The target is a bacterial GNAT family N-acetyltransferase.

Target sequence: MHLRPAGPDDAPALARLSGEFGYSEEVAPLRERLFALLRQADQTLWLAEEDGEVLGWMNARINHQLESPPHAEITGLVVTAQRRSQGIGAALVAQAEHWARERGLGELRVRSRLERTLAHAFYRRQGYAELKSQRCFGKAL

Starting minibinder sequence: GNSDPSIEEVLELFVEFLEEKAKDLSDDTLDDIFFELFQAEDRGMFKNMRDVYEKIGKNAGLLSKKLMQEFKEAFKEKFGENEEFEEIFNKQ

Predicted starting complex, target first:
């Protein structure tokens, strides 16, 4: 298993992974979003691959703030359910950490749904500490 | 117990069980199990108790037969006999 940056030709494999979790497998809309992400300097998208098969992906970005230093944030993390391969999730998180360090950022955050022990056990094992809980409000426009 | 457990209660029991038995598992294996459980919950894959039992059983199947039996005993102690759990968990 090795990690590499995502490229434009990865849209079919990424669409297949979306289907594993009940999301659309339509390639064209995903390809459009992939191209948009790849053009952003403050974003990164990495894949885990083995024997030509994409096993997972990680998306991270830089959050710029007026009153605080910028920090990195993992915004997506997916590993195939079809294989139990050791350490894919942890390797993708470590890549996000490496990316953030290369950019001079002193902090990497991740948001997870408010789950008691389950969601936090993985990140605690990766060395993350709980910072805060937040509600997310939305409005359709 | 004698009541049907919630999804959250069963997942918490499994996580607590694994944390207590961590010395039998490599760090990599624990990381993989916790990630898989976290991802399944975050992605809405647990729609009913059957989904939970199947996911826990699959992950417990990566453990020894002894640990699988110990979790079955812990489940029965906390929640009582549960035919659906036994049917599904034993398939793994």
């Amino acid at each position: 298993m090795h990690l590499r940056p995502a490229g434009p030709d990865d849209a079919p494999a990424l669409a297949r992974l979306s289907g594993e979790f009940g999301y659309s497998e339509e390639v064209a809309p995903l390809r459009e979003r992939l191209f948009a992400l790849l053009r952003q300097a403050d974003q990164t998208l990495w894949l885990a691959e083995e024997d030509g098969e994409v096993l997972g992906w990680m998306n991270a970005r830089i959050n710029h703030q007026l009153e605080s230093p910028p920090h990195a944030e993992i915004t997506g993390l997916v590993v195939t359910a079809q294989r139990r391969s050791q350490g894919i999730g942890a390797a993708l998180v470590a890549q996000a950490e490496h990316w953030a360090r290369e950019r001079g950022l002193g902090e990497l955050r991740v948001r997870s749904r408010l789950e008691r022990t389950l969601a936090h056990a993985f990140y605690r094992r990766q060395g993350y500490a709980e910072l805060k809980s937040q509600r997310c409000f939305g409005k359709a426009l | 117990g004698n009541s049907d457990p919630s999804i959250e209660e069963v997942l918490e029991l499994f996580v607590e069980f694994l944390e207590e038995k961590a010395k039998d598992l490599s760090d990599d294996t624990l990381d993989d199990i916790f990630f898989e459980l976290f991802q399944a919950e975050d992605r809405g894959m647990f729609k009913n108790m059957r989904d939970v039992y199947e996911k826990i059983g699959k992950n417990a199947g990566l453990l020894s037969k002894k640990l699988m039996q110990e979790f079955k005993e812990a489940f029965k102690e906390k929640f009582g006999e549960n035919e659906e759990f036994e049917e599904i968990f034993n398939k793994q």

All structures and effects described here are computed predictions, and none has been confirmed by experiment.

## Variant 1: positions 12, 15, 35 and 43

What happens when the binder carries asparagine in place of Glu12, tyrosine in place of Val15, glutamate in place of Phe35 and methionine in place of Arg43?

Prediction: The combination is expected to reduce affinity sharply, and no reliable binding arrangement emerges. In the parent sequence, Phe35 rests against target Leu77, Val79, Gly89 and Phe122, a nonpolar patch probably unsuited to a charge. The other replacements may contribute, since Val15 normally meets target Leu118, Arg43 meets target Phe21 and Tyr23, and Glu12 grazes target Thr117.

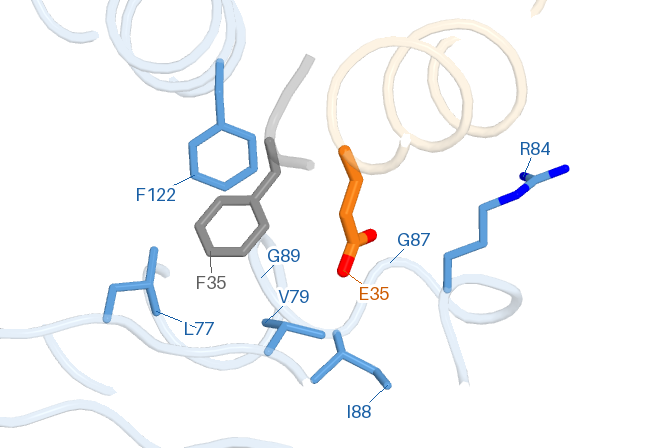
Glutamate (orange) in place of binder Phe35 (gray), with target residues including Leu77, Val79 and Phe122 in blue. Only one of the repeated predictions is pictured each time, with dashes for its possible hydrogen bonds; only those that persist from model to model count as bonds in the text.

## Variant 2: position 41

What does aspartate in place of binder Glu41 do?

Prediction: The replacement is predicted to be neutral and is not kept. The shorter acid leaves target Leu118 and forms a salt bridge with target Arg116, apparently an even trade.

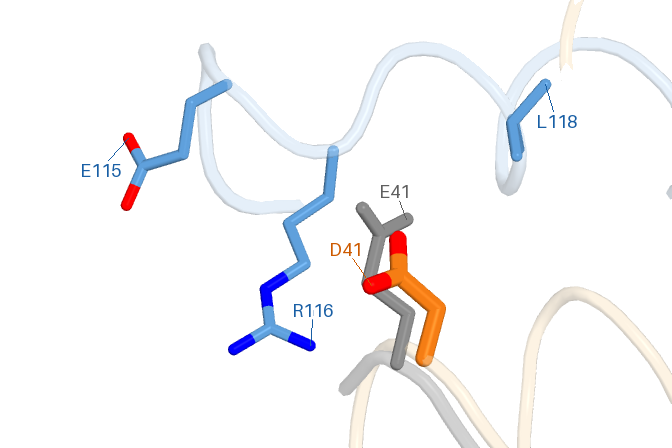
Aspartate in place of binder Glu41, with target Arg116 and Leu118.

## Variant 3: position 39

How does the binder fare with serine in place of Gln39?

Prediction: Serine is predicted to be deleterious. Glutamine lies against target Phe21 and Val79 and hydrogen bonds to the Val79 backbone. Serine is probably too short to do the same, though the variant's placement is too uncertain to tell.

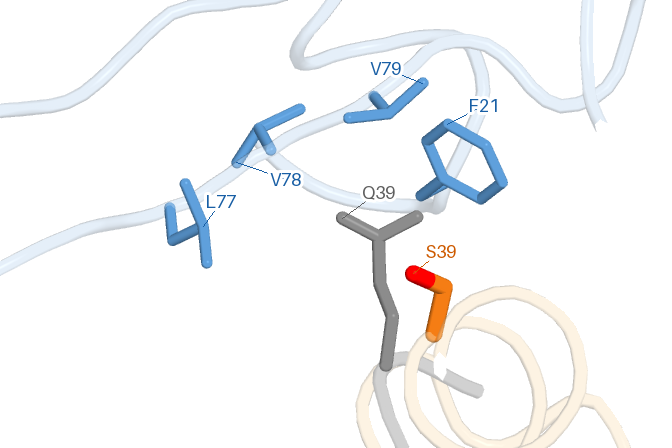
Serine in place of binder Gln39, with target Phe21 and Val79.

## Variant 4: positions 8, 11, 35 and 37

What if the binder takes methionine in place of Glu8, valine in place of Leu11, tyrosine in place of Phe35 and phenylalanine in place of Leu37?

Prediction: Affinity is expected to stay about the same, so the parent sequence stands. Tyr35 preserves most of the ring's nonpolar contacts and adds a hydrogen bond to the backbone of target Leu77. Val11 and Phe37 both still meet target Leu118, while Met8 only brushes the target.

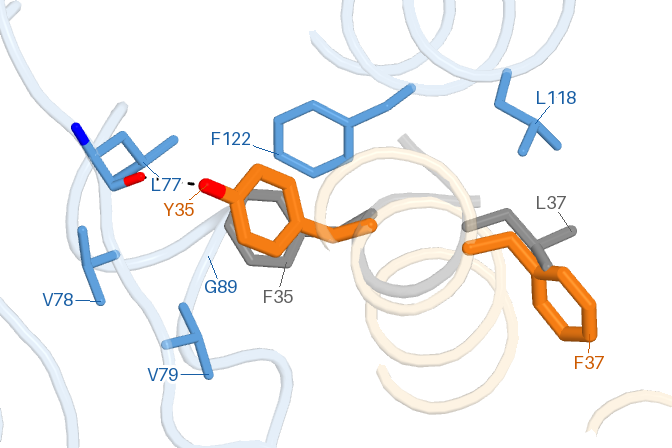
Tyrosine in place of binder Phe35 and phenylalanine in place of Leu37, with target Leu77, Val79 and Leu118.

## Variant 5: position 32

What follows from tryptophan in place of binder Asp32?

Prediction: This is predicted to be strongly deleterious, with no dependable model of the complex. Asp32 sits against a target loop, touching Gln86 and hydrogen bonding to the Gly87 backbone. A bulky indole cannot accept hydrogen bonds as a carboxylate does, and may crowd the loop.

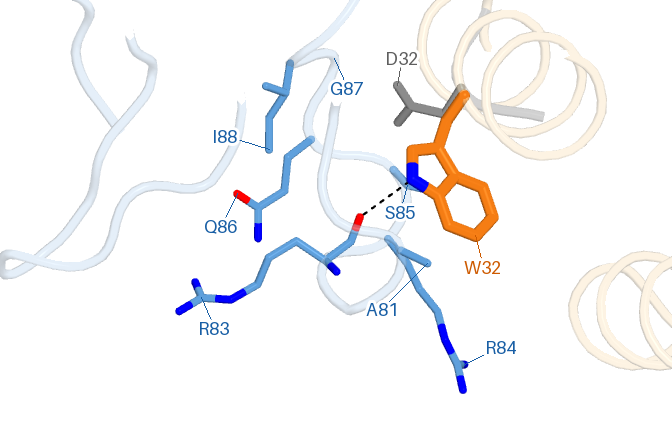
Tryptophan in place of binder Asp32, with target Gln86 and Gly87.

## Variant 6: positions 15, 30, 33 and 62

How does the binder respond to isoleucine in place of both Val15 and Leu30, tyrosine in place of Ile33 and phenylalanine in place of Leu62?

Prediction: Together these are expected to reduce affinity. Ile15 keeps target Leu118 and adds Thr117 and Ala121, while Ile30 and Phe62 retain target Arg125 and Arg84, respectively. Tyr33 loses only a glancing contact with target Arg84, so the contacts do not explain the decline.

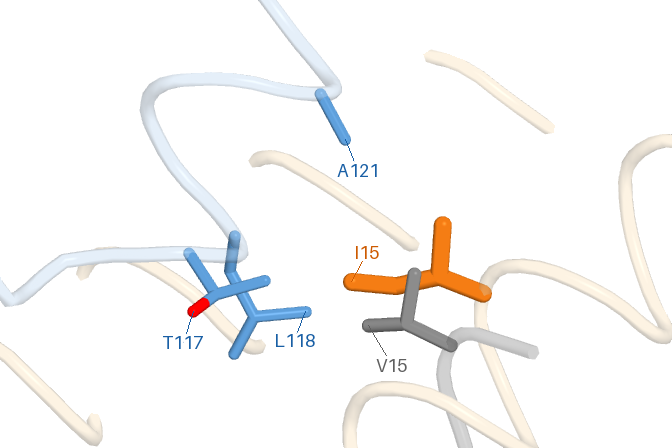
Isoleucine in place of binder Val15, with target Thr117, Leu118 and Ala121.

## Variant 7: position 38

What is the effect of methionine in place of Phe38, on the binder's second helix?

Prediction: Methionine is expected to enhance affinity, and this variant becomes the parent sequence. It keeps the contacts with target Ala119 and Tyr123 and also reaches Leu118 and Phe122. A flexible nonpolar chain may follow this target helix better than a rigid ring. Elsewhere, binder Asp32 gains a hydrogen bond to the backbone of target Gln86.

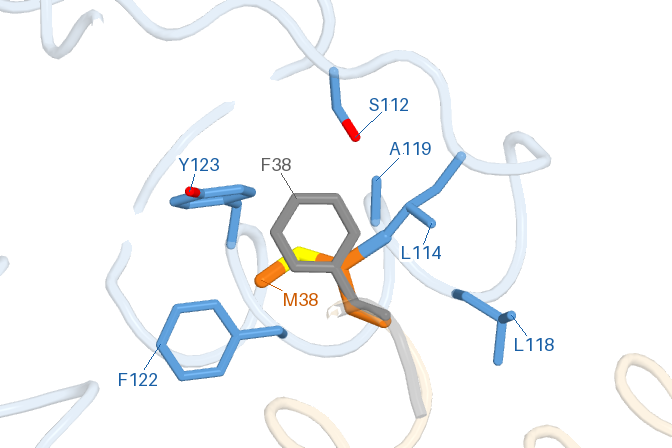
Methionine in place of binder Phe38, with target Leu118, Ala119, Phe122 and Tyr123.

## Variant 8: position 41

With Met38 now in the binder, what does aspartate in place of Glu41 do?

Prediction: It is again predicted to be neutral and is set aside. Contact with target Leu118 gives way to a hydrogen bond from the Asp41 backbone to target Arg113, with no evident net gain.

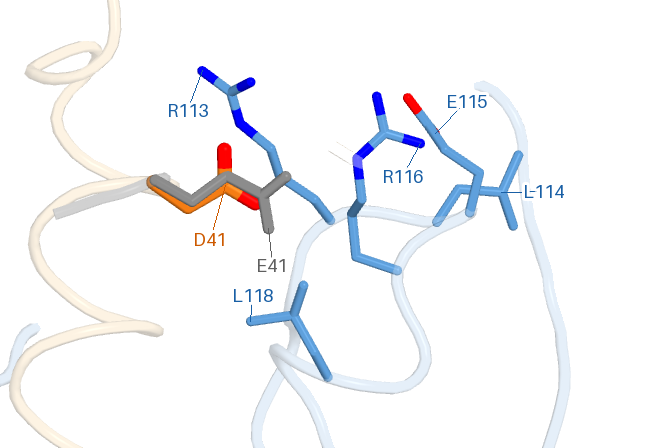
Aspartate in place of binder Glu41, with target Arg113 and Leu118.

## Variant 9: positions 30, 33 and 35

What if the binder has isoleucine in place of Leu30, arginine in place of Ile33 and tyrosine in place of Phe35?

Prediction: A large reduction in affinity is expected, and the binder cannot be placed reliably. In the parent sequence, Leu30 meets target Arg125, Phe35 covers the nonpolar patch, and Ile33 has no stable target contact. Ile30 and Tyr35 each allow a defined complex in earlier variants, which casts suspicion on Arg33 or on the combination.

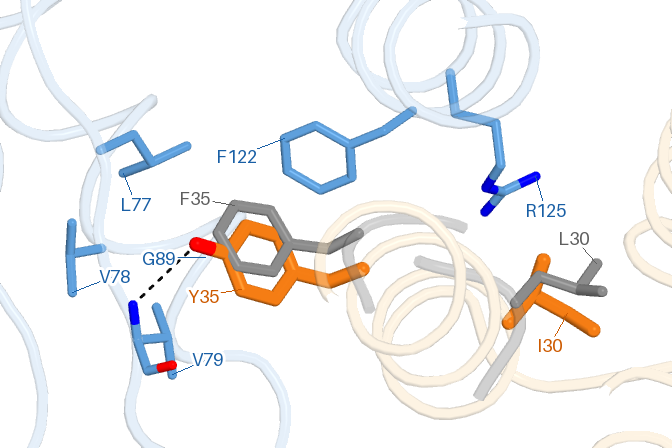
Tyrosine in place of binder Phe35 and isoleucine in place of Leu30, with target Leu77, Phe122 and Arg125.

## Variant 10: positions 27, 32 and 37

What comes of glutamate in place of binder Asp27, threonine in place of Asp32 and tyrosine in place of Leu37?

Prediction: The set is predicted to be deleterious. Glu27 keeps the salt bridge to target Arg125, and Tyr37 stays on target Leu118. Thr32 still bonds to target Gly87 but loses the Ser85 contact and the Gln86 backbone hydrogen bond. That looser hold on the loop may outweigh contacts gained elsewhere.

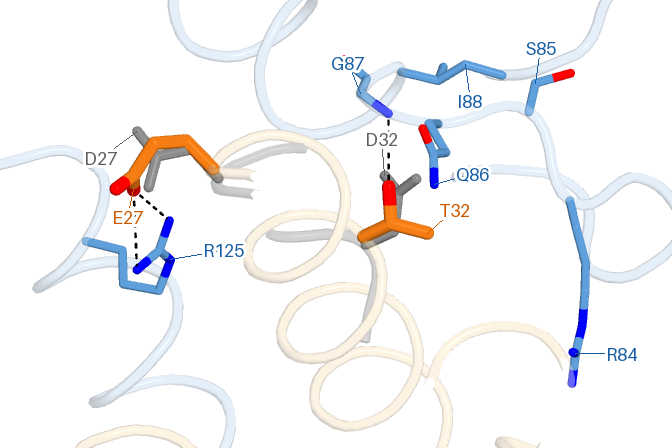
Threonine in place of binder Asp32 and glutamate in place of Asp27, with target Gln86, Gly87 and Arg125.

## Variant 11: positions 32, 35 and 41

How does the binder do with alanine in place of Asp32 and leucine in place of both Phe35 and Glu41?

Prediction: The variant is predicted to be neutral and is not adopted. Ala32 gives up the loop hydrogen bonds and touches target Arg84. Leu35 still covers target Leu77, Val79 and Phe122, and Leu41 moves from target Leu118 to Arg116. Gains may offset losses, but the hydrogen bonds of Asp32 appear dispensable in this combination.

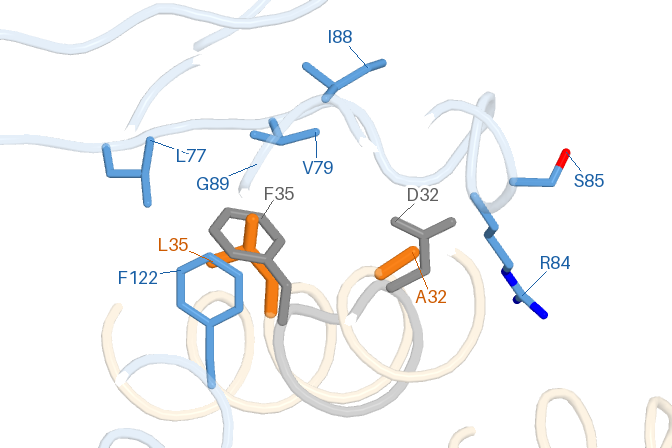
Leucine in place of binder Phe35 and alanine in place of Asp32, with target Leu77, Val79 and Arg84.

## Variant 12: position 32

What about glutamine in place of binder Asp32?

Prediction: Glutamine is expected to reduce affinity. It still touches target Gln86 but loses Ser85 and the hydrogen bonds to the Gln86 and Gly87 backbone. The longer, uncharged side chain seems a poorer fit for this loop.

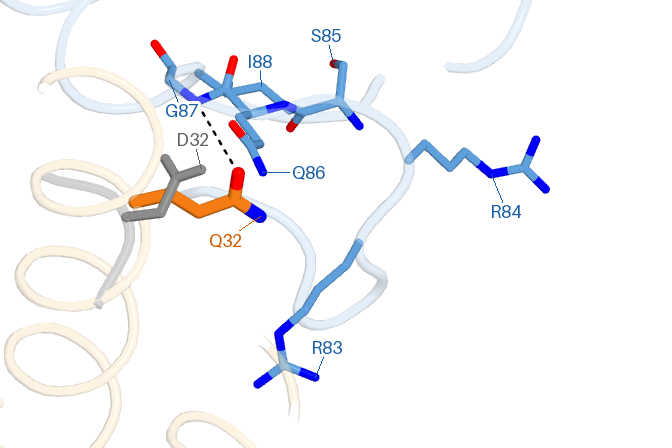
Glutamine in place of binder Asp32, with target Ser85, Gln86 and Gly87.

## Variant 13: positions 28, 41 and 61

What results from asparagine in place of binder Asp28, aspartate in place of Glu41 and glutamine in place of Gly61?

Prediction: These are predicted to be beneficial, and all three enter the parent sequence. Asn28 newly engages target Gln86 and Gly87. Asp41 trades target Leu118 for a salt bridge with Arg116 and a backbone hydrogen bond to Arg113. Gln61 makes no lasting target contact, and binder Asp32 and Met38 lose some packing. Since Asp41 alone is neutral, the gain probably depends on the other replacements, perhaps acting with it.

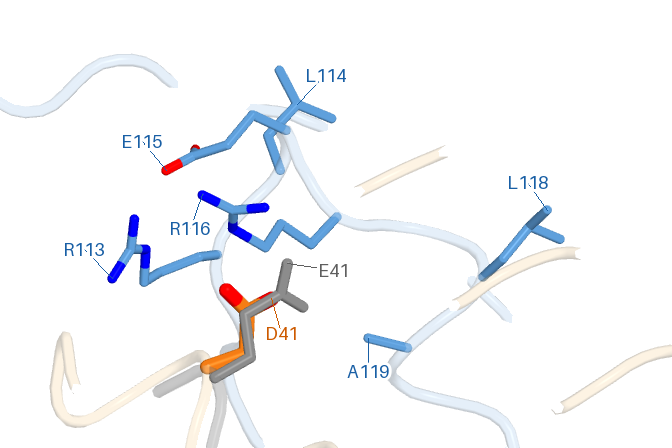
Aspartate in place of binder Glu41, with target Arg113 and Arg116.

## Variant 14: positions 11, 34, 42 and 45

What happens with phenylalanine in place of binder Leu11, leucine in place of Phe34, glutamate in place of Asp42 and lysine in place of Met45?

Prediction: The four are expected to enhance affinity and are carried forward. Phe11 reaches target Leu118, which Leu11 no longer touches consistently, and the longer Glu42 lies against target Arg116. Leu34 preserves the contacts with target Ala121, Phe122 and Arg125, as Lys45 does with target Phe21. The added reach plausibly helps, though no replacement is tested alone.

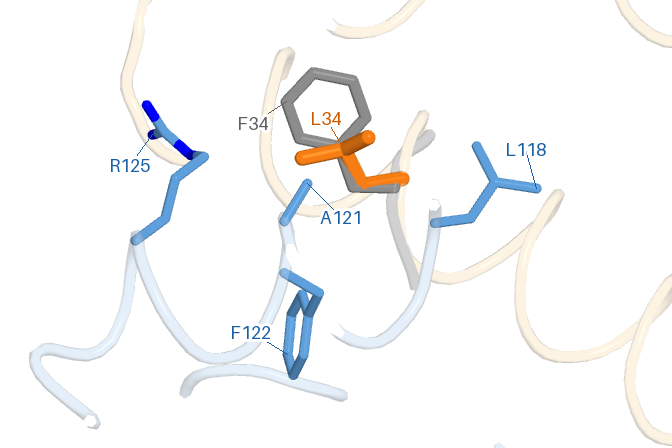
Leucine in place of binder Phe34, with target Ala121, Phe122 and Arg125.

## Variant 15: positions 11, 15, 39 and 58

What if the binder carries valine in place of both Phe11 and Gln39, isoleucine in place of Val15 and tryptophan in place of Lys58?

Prediction: This variant is predicted to be deleterious. Val11 and Ile15 both meet target Leu118, and Trp58 gains target Arg84. Val39, however, cannot hydrogen bond to the target Val79 backbone, a plausible cost given the result with serine. Binder Asp27 and Asp41 also lose backbone hydrogen bonds, so the cause may be shared.

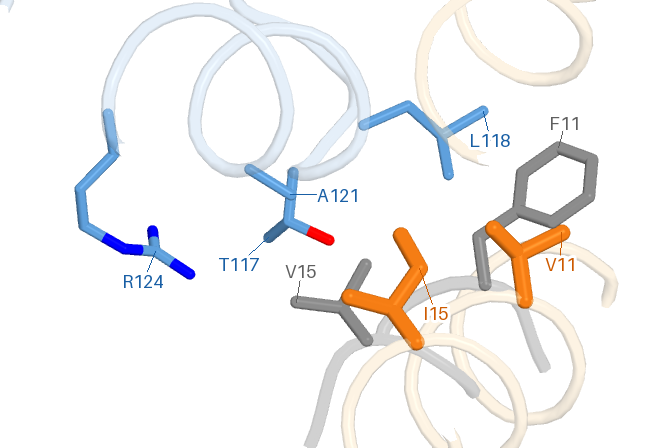
Isoleucine in place of binder Val15 and valine in place of Phe11, with target Leu118 and Ala121.

## Variant 16: positions 30, 31, 34 and 37

How does the binder fare with tyrosine in place of Leu30, threonine in place of Asp31, phenylalanine in place of Leu34 and valine in place of Leu37?

Prediction: Affinity is expected to fall steeply, and no convincing complex appears. Threonine cannot reproduce the salt bridge from Asp31 to target Arg125. Larger rings at positions 30 and 34 may crowd that same arginine, and Val37 may fall short of target Leu118. These possibilities cannot be separated.

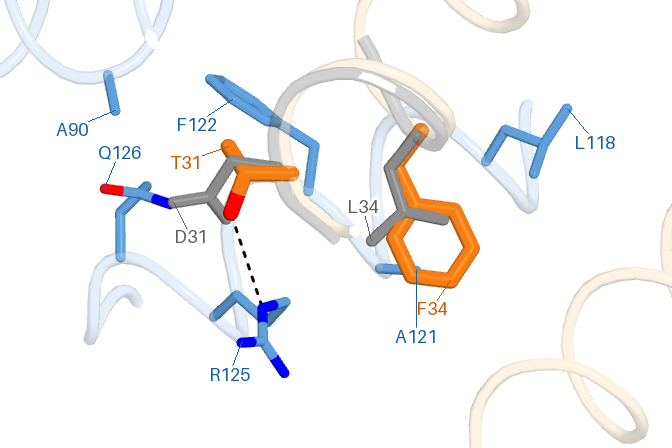
Threonine in place of binder Asp31 and phenylalanine in place of Leu34, with target Phe122, Arg125 and Gln126.

## What the predictions favor

The best design is variant 14, which includes the replacements from variants 7 and 13 and is predicted to bind far better than the starting sequence.

Final sequence: GNSDPSIEEVFELFVEFLEEKAKDLSDNTLDDILFELMQADERGKFKNMRDVYEKIGKNAQLLSKKLMQEFKEAFKEKFGENEEFEEIFNKQ

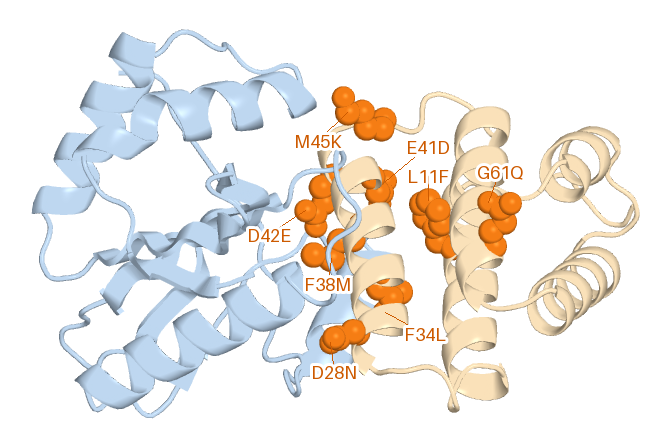
The final complex, with the target pale blue, the binder pale orange and side chains that differ from the start as orange spheres.

The predictions favor a nonpolar core on the binder's second helix. Phe35 covers target Leu77, Val79 and Phe122, with leucine or tyrosine tolerated in some combinations. Leu34, Leu37 and Met38 line the target helix from Leu118 to Arg125, joined by Phe11 from the binder's first helix. Only flexible Met38 shows a predicted benefit as a single replacement.

Around this core, the favored design pairs binder acids with target arginines: Glu19 with Arg124, Asp27 and Asp31 with Arg125, and Asp41 and Glu42 with Arg116. Binder Asp32 and Gln39 hydrogen bond to the target backbone, and the predictions discourage longer or bulkier side chains at 32 and shorter ones at 39. Less certainly, because the evidence comes from combined replacements, they also argue against a charge at 35, arginine at 33 and loss of the acid at 31.